Antibody Fv variants against an EscE/YscE/SsaE family co-chaperone

The target was an EscE/YscE/SsaE family type III secretion system needle protein co-chaperone from Candidatus Competibacteraceae.

Target sequence (residues cited without a prefix): MTSPQTAHCFPLEDELQADGQGVLRRLLLEDLSQQAAQIKRVLDGGVAPAEFERVYNLHNAINAAATVVEKVWQRFHPA

Starting Fv (heavy chain H: and light chain L:, each numbered sequentially): VH: EVQLQQSGTVLARPGTSVKMSCKASGYTDTNYKMHWVKQRPGQGLEWIGSINAEDGETNYKQKFKGKAKLTAVTSASTAYMEVNSLTNEDSAVYYCTRLDPEEDKEYWGQGTLVTVSA VL: DIQMTQTTSSLSASLGDRVTIGCRASQDIMEYLNWYQQKPDGAVRLLIYYASYLDSGVPSRFSGSGSGTHFSLTISNLEQEDIGTYFCHQDYGPEYTFGSGTKLEIK

Modelled complex:
């Protein structure tokens, strides 16, 4: 997962462009999938009403990030 | 260890109601969502709905709205389902199930058999 | 309403076999797909959640794959205790639905 606190100019877009074999794509998607699965378990187990919106929004954000990773990679590596 | 214990077999007449229970033992968390599932003899599983025990919020499959009523008494660690206006189509085994977030495991009750006959 | 289709209603396999059971959703459900096992005595347990993650205590010979509309459950090295009926289930919502089930028998 890219870290926002590290300012060594780590452009993920360039890394995905260089990722011709899809190794980085797969690692990123697997990490995001694991996080999404765990948050879904929290939602399914029951969440206090005051926390529901925050947990639900986090789950949606992780899914959106996965979509962005896949779309960016495919733009650079069309079948 | 979480265990879901469901109430016993019910023999009921058409037109009556049945209320069945699902009690969680070994329960340590303060909130949970309980789901209910129907299985007619020789058929597959059918989701009925769910209840969030903390706030009583329910979600029903459309065909069960008005037919099934889910409630929970959190101080007794017990969820209930009432099925009204019984017909032969309501003869089934009814399961309760919940995810235990501490053990990261889904638990199922043993089922309650309801038989509706004249 | 989201329909879950298991086209194989029953299947017979030998001990030690690798068995694959398919499930198709009527619309894109992402990874919101679970697999359940029902034993002959009626006991039900969750095997796989979120398409590919094992529930606690489930043997690693069970695995799940798929995304979107096509999903599969694989049982490697089939054992006698694996006899039963396997259901896919979507929790994409708002209403949850099960597939019709695939009965697995050991020959």
């Amino acid at each position: 997962m890219t870290s926002p606190q590290t300012a060594h100019c780590f452009p993920l877009e360039d890394e995905l462009q260089a990722d011709g074999q899809g190794v980085l794509r797969r690692l990123l998607l697997e990490d995001l999938s694991q996080q999404a699965a765990q948050i879904k378990r929290v939602l399914d187990g029951g969440v206090a009403p005051a926390e529901f919106e925050r947990v639900y929004n986090l789950h949606n954000a992780i899914n959106a990030a996965a979509t962005v990773v896949e779309k960016v990679w495919q733009r650079f590596h069309p079948a | 260890e979480v265990q879901l214990q469901q109430s016993g077999t019910v023999l009921a007449r058409p037109g009556t109601s049945v209320k069945m229970s699902c009690k969680a033992s070994g329960y340590t968390d303060t909130n949970y969502k309980m789901h209910w599932v129907k299985q007619r003899p020789g058929q597959g599983l059918e989701w009925i709905g769910s209840i969030n025990a903390e706030d009583g919020e329910t979600n029903y499959k459309q065909k069960f709205k008005g037919k099934a009523k889910l409630t929970a008494v959190t101080s007794a660690s017990t969820a209930y389902m009432e099925v009204n206006s019984l017909t032969n189509e309501d003869s089934a085994v009814y399961y309760c199930t919940r995810l235990d977030p501490e053990e990261d495991k889904e638990y199922w009750g043993q089922g309650t058999l309801v038989t509706v006959s004249a | 309403d989201i329909q879950m289709t298991q086209t194989t209603s029953s299947l017979s396999a030998s001990l030690g076999d690798r068995v694959t059971i398919g499930c198709r959703a009527s619309q894109d459900i992402m990874e919101y797909l679970n697999w359940y096992q029902q034993k002959p005595d009626g006991a039900v347990r969750l095997l796989i959640y979120y398409a590919s993650y094992l529930d606690s205590g489930v043997p690693s010979r069970f695995s799940g794959s798929g995304s979107g509309t096509h999903f599969s459950l694989t049982i490697s090295n089939l054992e006698q205790e694996d006899i039963g009926t396997y259901f896919c289930h979507q929790d994409y919502g708002p209403e949850y639905t099960f597939g019709s089930g695939t009965k697995l028998e050991i020959k």

All structures and binding outcomes here came from computation, not experiment.

H:K105R changed a CDR-H3 lysine that only grazed the target's R41. According to the prediction, the edit made the binder no better or worse at holding the target. The arginine kept the positive charge and the same marginal contact, and the starting design remained the parent.

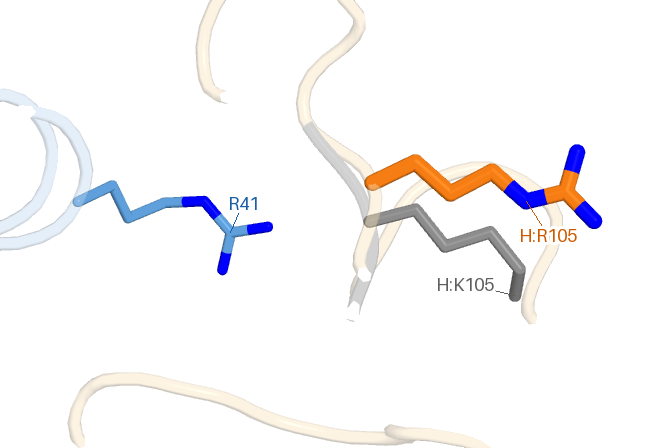
H:K105R beside R41, with the old side chain gray, the new one orange and the target blue. Here and below, any dashes link polar atoms that lie close in one sampled model; the text counts only contacts that most of the models share.

H:D55S+H:K105T replaced a CDR-H2 aspartate that rested against P49, along with the same lysine. With these edits, predicted affinity stayed about where it was. The serine hardly reached P49, the threonine skimmed R41, and H:P101 gained contact with G45. Both edited positions seemed peripheral, and neither edit was kept.

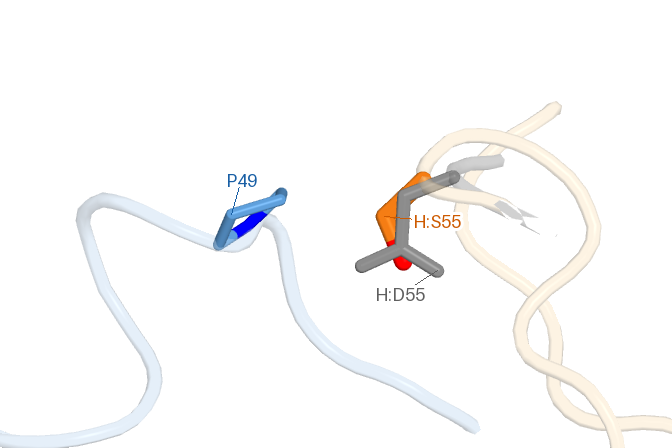
H:D55S beside P49.

H:L99W enlarged a CDR-H3 residue that packed against R41, D44 and G45. Our model estimated that it boosted binding. The tryptophan lay against R41, V42 and G45, while H:K33 gained contact with D44 and H:H35 hydrogen-bonded to the D44 backbone. The broad ring probably fitted the end of this target helix better and settled its neighbors. This variant became the parent.

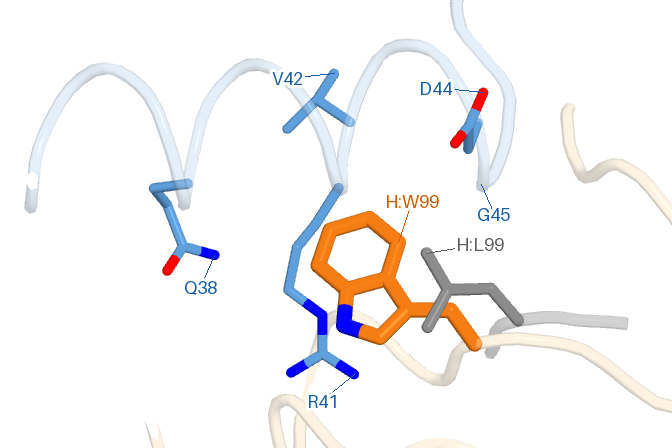
H:L99W with Q38, R41, V42, D44 and G45.

L:M30N altered a CDR-L1 methionine that touched N63. Its predicted effect was to leave binding roughly as it was. The asparagine made no lasting contact with the target, suggesting that the methionine had contributed little. The parent was retained.

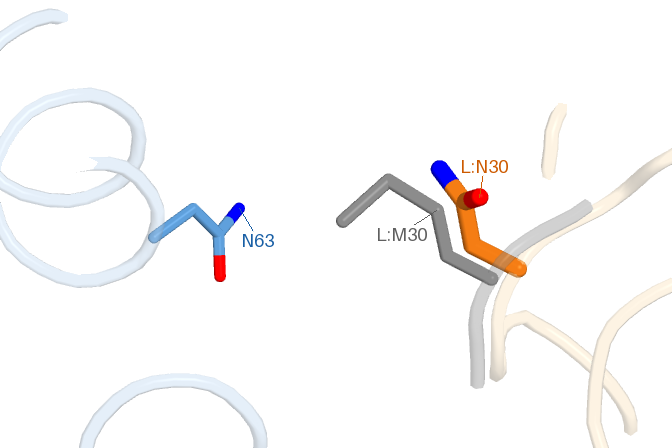
L:M30N near N63.

L:D55N removed the charge from a CDR-L2 aspartate that formed a salt bridge with R41. Built from the parent, the variant was predicted to be the weaker binder. The asparagine had no stable target contact, and H:D104 lost its backbone hydrogen bond to R41. Since the two side chains are similar in size, the charge was probably what held R41 in place.

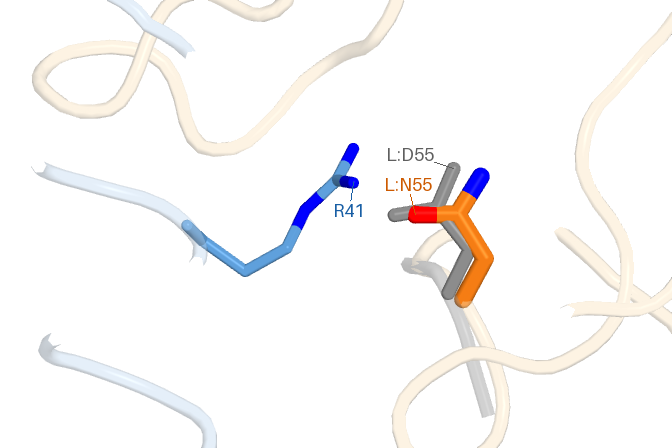
L:D55N near R41.

L:Y32S+L:Y53F changed two tyrosines. L:Y32, in CDR-L1, packed against K40 and H59 and hydrogen-bonded to H59 and N63. L:Y53, in CDR-L2, lay against Q34 and A37 and hydrogen-bonded to S33 and the Q34 backbone. For this variant, predicted affinity declined. The serine merely brushed K40, and the phenylalanine kept its packing but, lacking a hydroxyl, made no hydrogen bonds. L:Y50 shifted from S33 toward K40 and H59. Either edit could have caused the decline.

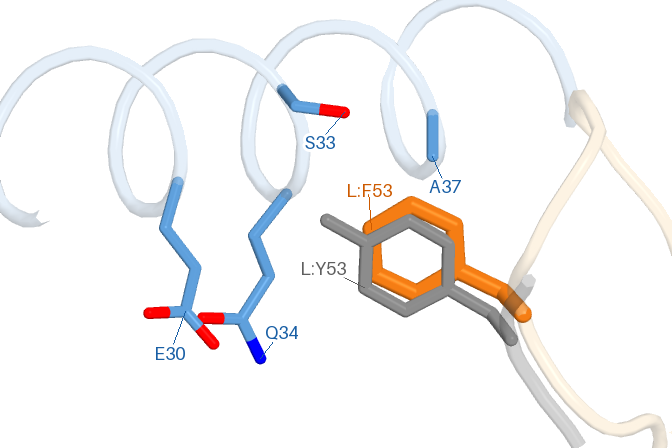
L:Y53F with E30, S33, Q34 and A37.

H:D104E lengthened a CDR-H3 aspartate that held R41 through a salt bridge and a backbone hydrogen bond. According to the prediction, it made the binder worse at holding the target. The glutamate lost both interactions and only grazed Q38, although H:E54 gained contact with A48. The charge was unchanged, so the extra methylene probably put the carboxylate out of position.

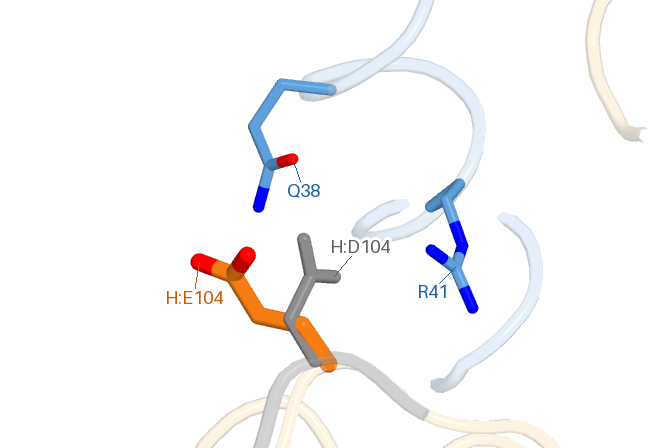
H:D104E with Q38 and R41.

H:W99L+L:Y53F restored the leucine in place of the tryptophan on R41, V42 and G45, and removed the hydroxyl that bonded to S33 and Q34. With this pair, computed affinity fell. The phenylalanine again packed without hydrogen bonding. H:K33 and H:H35 lost their D44 contacts and H:D104 its backbone bond to R41, while L:D91 gained a salt bridge and L:Y50 a contact with K40. Undoing the earlier gain could have explained the drop, so the cost of L:Y53F remained unclear.

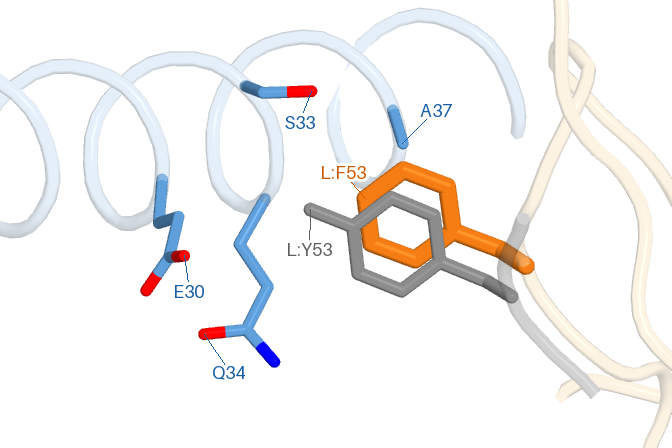
L:Y53F with the target's E30, S33, Q34 and A37.

L:D55V put a small hydrophobic residue in place of the aspartate paired with R41. Our model estimated that it diminished binding. The valine made no steady contact, H:D104 lost its hold on R41, and H:W99 came off V42. A new salt bridge from H:E106 to R41 did not compensate. As with asparagine, losing this acid appeared to unsettle the surrounding contacts.

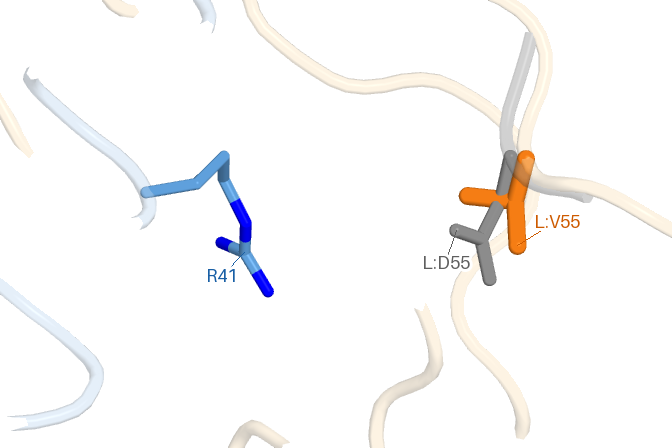
L:D55V near R41.

L:Y32D introduced an acid where the tyrosine touched K40, H59 and N63. The expected effect was to leave binding about the same. The aspartate gave up H59 and N63 but packed against K40 and formed a salt bridge with it, plausibly an even trade. L:Y50 moved from S33 toward K40, and H:K33 lost contact with D44. The parent kept its tyrosine.

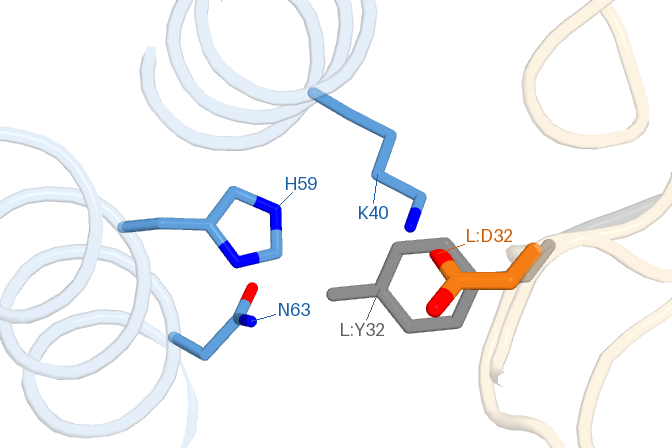
L:Y32D with K40, H59 and N63.

L:Y50E replaced a CDR-L2 tyrosine that covered S33, A36 and A37. Compared with the parent, this variant was predicted to be a much weaker binder. It could not be placed reliably on the target, so its contacts were unknown. Small alanines leave a shallow, nonpolar patch on a helix, which probably suited a flat ring far better than a charged group.

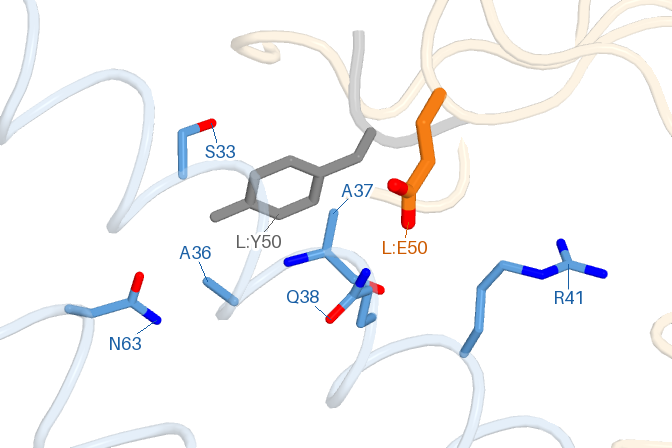
L:Y50E with S33, A36, A37, Q38, R41 and N63.

L:Y49F+L:Y50L changed the same tyrosine and its framework neighbor, which packed against A37 and R41. For this variant, predicted affinity declined sharply. No trustworthy binding position emerged. Keeping both residues hydrophobic was not enough, but the loss of the ring at L:50 could not be separated from the loss of the hydroxyl at L:49.

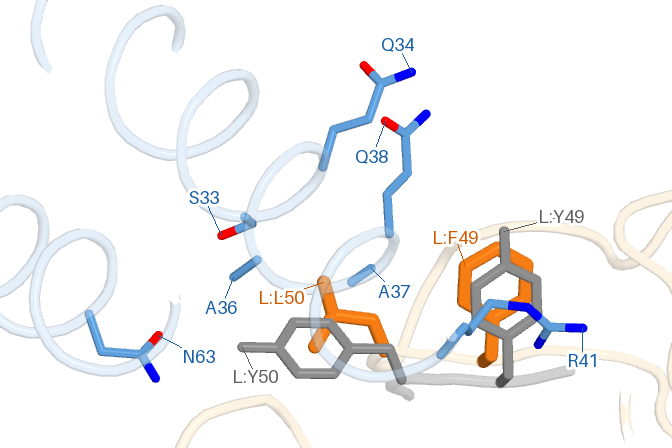
L:Y49F and L:Y50L with target residues including S33, A36, A37 and R41.

H:N31S+L:Y53K changed a CDR-H1 asparagine that skimmed G45 through A48, and the tyrosine on S33, Q34 and A37. According to the prediction, the pair left the binder worse at holding the target. The serine stayed as marginal as the asparagine. The lysine packed against Q34 and A37 and hydrogen-bonded to Q34, but lost the bonds to S33 and the Q34 backbone. That made it the likelier cause, though it was not tried alone.

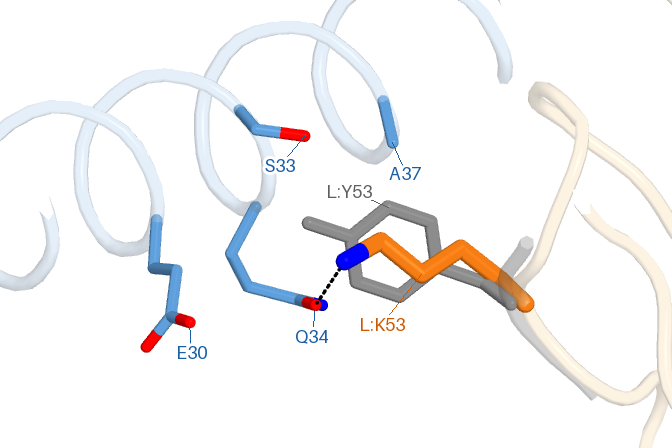
L:Y53K with E30, S33, Q34 and A37.

L:Y50S shrank the tyrosine lying over S33, A36 and A37. With this edit, modelled affinity fell, though less steeply than with glutamate. The serine reached only A37, and L:Y49 gained a hydrogen bond to Q38. A small neutral residue probably left the patch uncovered without the added cost of burying a charge.

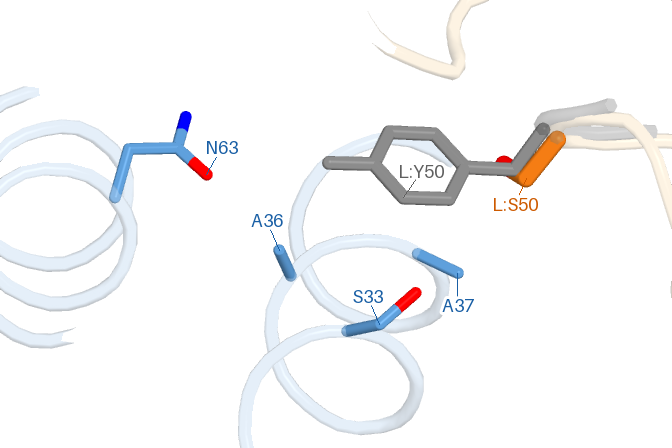
L:Y50S with S33, A36, A37 and N63.

H:N31S+H:N52Q changed the asparagine skimming G45 through A48 and a CDR-H2 asparagine that scarcely reached V47. Our model estimated that the pair boosted binding. The serine's contacts remained faint, while the glutamine hydrogen-bonded to the V47 backbone and packed against P49. Its extra length probably brought the amide within reach of the loop, although neither edit was tested alone. Both were carried into the new parent.

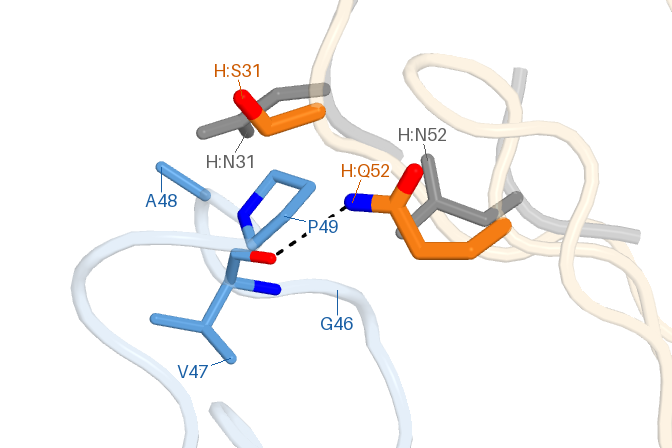
H:N31S and H:N52Q with G46, V47, A48 and P49.

L:Y53W put a larger ring in place of the tyrosine bonded to S33 and the Q34 backbone. Its predicted effect was to weaken binding greatly. The tryptophan packed against S33, Q34 and A37 and still hydrogen-bonded to S33, but the Q34 backbone bond disappeared, as did one between L:Y96 and K40. The bulk may have displaced the light chain, though the contacts did not fully explain so large a loss.

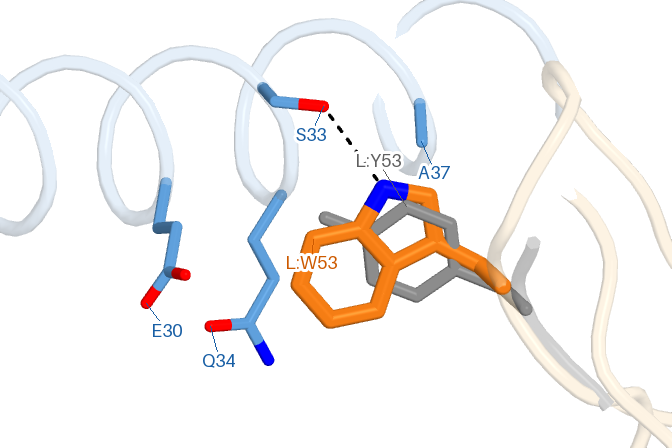
L:Y53W with E30, S33, Q34 and A37.

L:Y32F+L:D55G removed the hydroxyl from the tyrosine bonded to H59 and N63, and the acid paired with R41. Set against the parent, this variant was predicted to be by far the weaker binder. It had no reliable bound arrangement. The other L:D55 edits pointed to the lost acid as a likely contributor, but the share of each edit was unresolved.

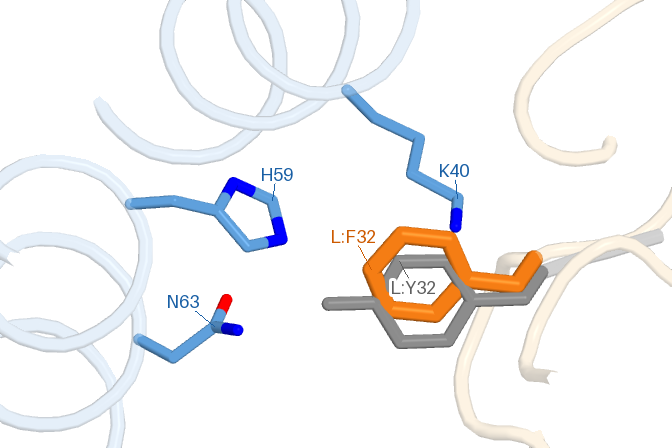
L:Y32F with K40, H59 and N63, shown with the variant laid onto the parent's pose.

The best design overall carried H:N31S+H:N52Q+H:L99W. It was predicted to bind far better than the starting Fv, with moderate confidence in the modelled interface.

Final sequence: VH: EVQLQQSGTVLARPGTSVKMSCKASGYTDTSYKMHWVKQRPGQGLEWIGSIQAEDGETNYKQKFKGKAKLTAVTSASTAYMEVNSLTNEDSAVYYCTRWDPEEDKEYWGQGTLVTVSA VL: DIQMTQTTSSLSASLGDRVTIGCRASQDIMEYLNWYQQKPDGAVRLLIYYASYLDSGVPSRFSGSGSGTHFSLTISNLEQEDIGTYFCHQDYGPEYTFGSGTKLEIK

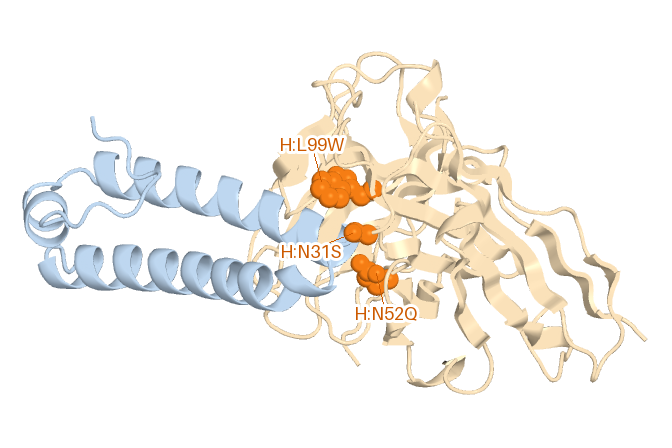
The whole final complex, with the target pale blue, the binder pale orange and side chains that differ from the start as orange spheres.

The predictions favored a binder that surrounded R41, with aspartates at L:55 and H:104 and tryptophan at H:99 packed against R41, V42 and G45. Along the same helix they favored keeping tyrosines at L:49, L:50 and L:53, covering A36 and A37 and, at L:53, hydrogen-bonding to S33 and Q34. K40 was met by L:D91, L:Y96 and L:32, where tyrosine and aspartate served about equally. At the helix end and the following loop, the best design bonded to exposed backbone through H:K33, H:H35 and a glutamine at H:52, the last introduced together with serine at H:31. H:55, H:105 and L:30 tolerated the edits tried.

The predictions argued against neutralizing L:D55, lengthening H:D104, putting an acid or a small residue at L:50, or enlarging L:Y53 to tryptophan. Even conservative edits could lower predicted binding where a side chain's charge, reach or shape already matched the target.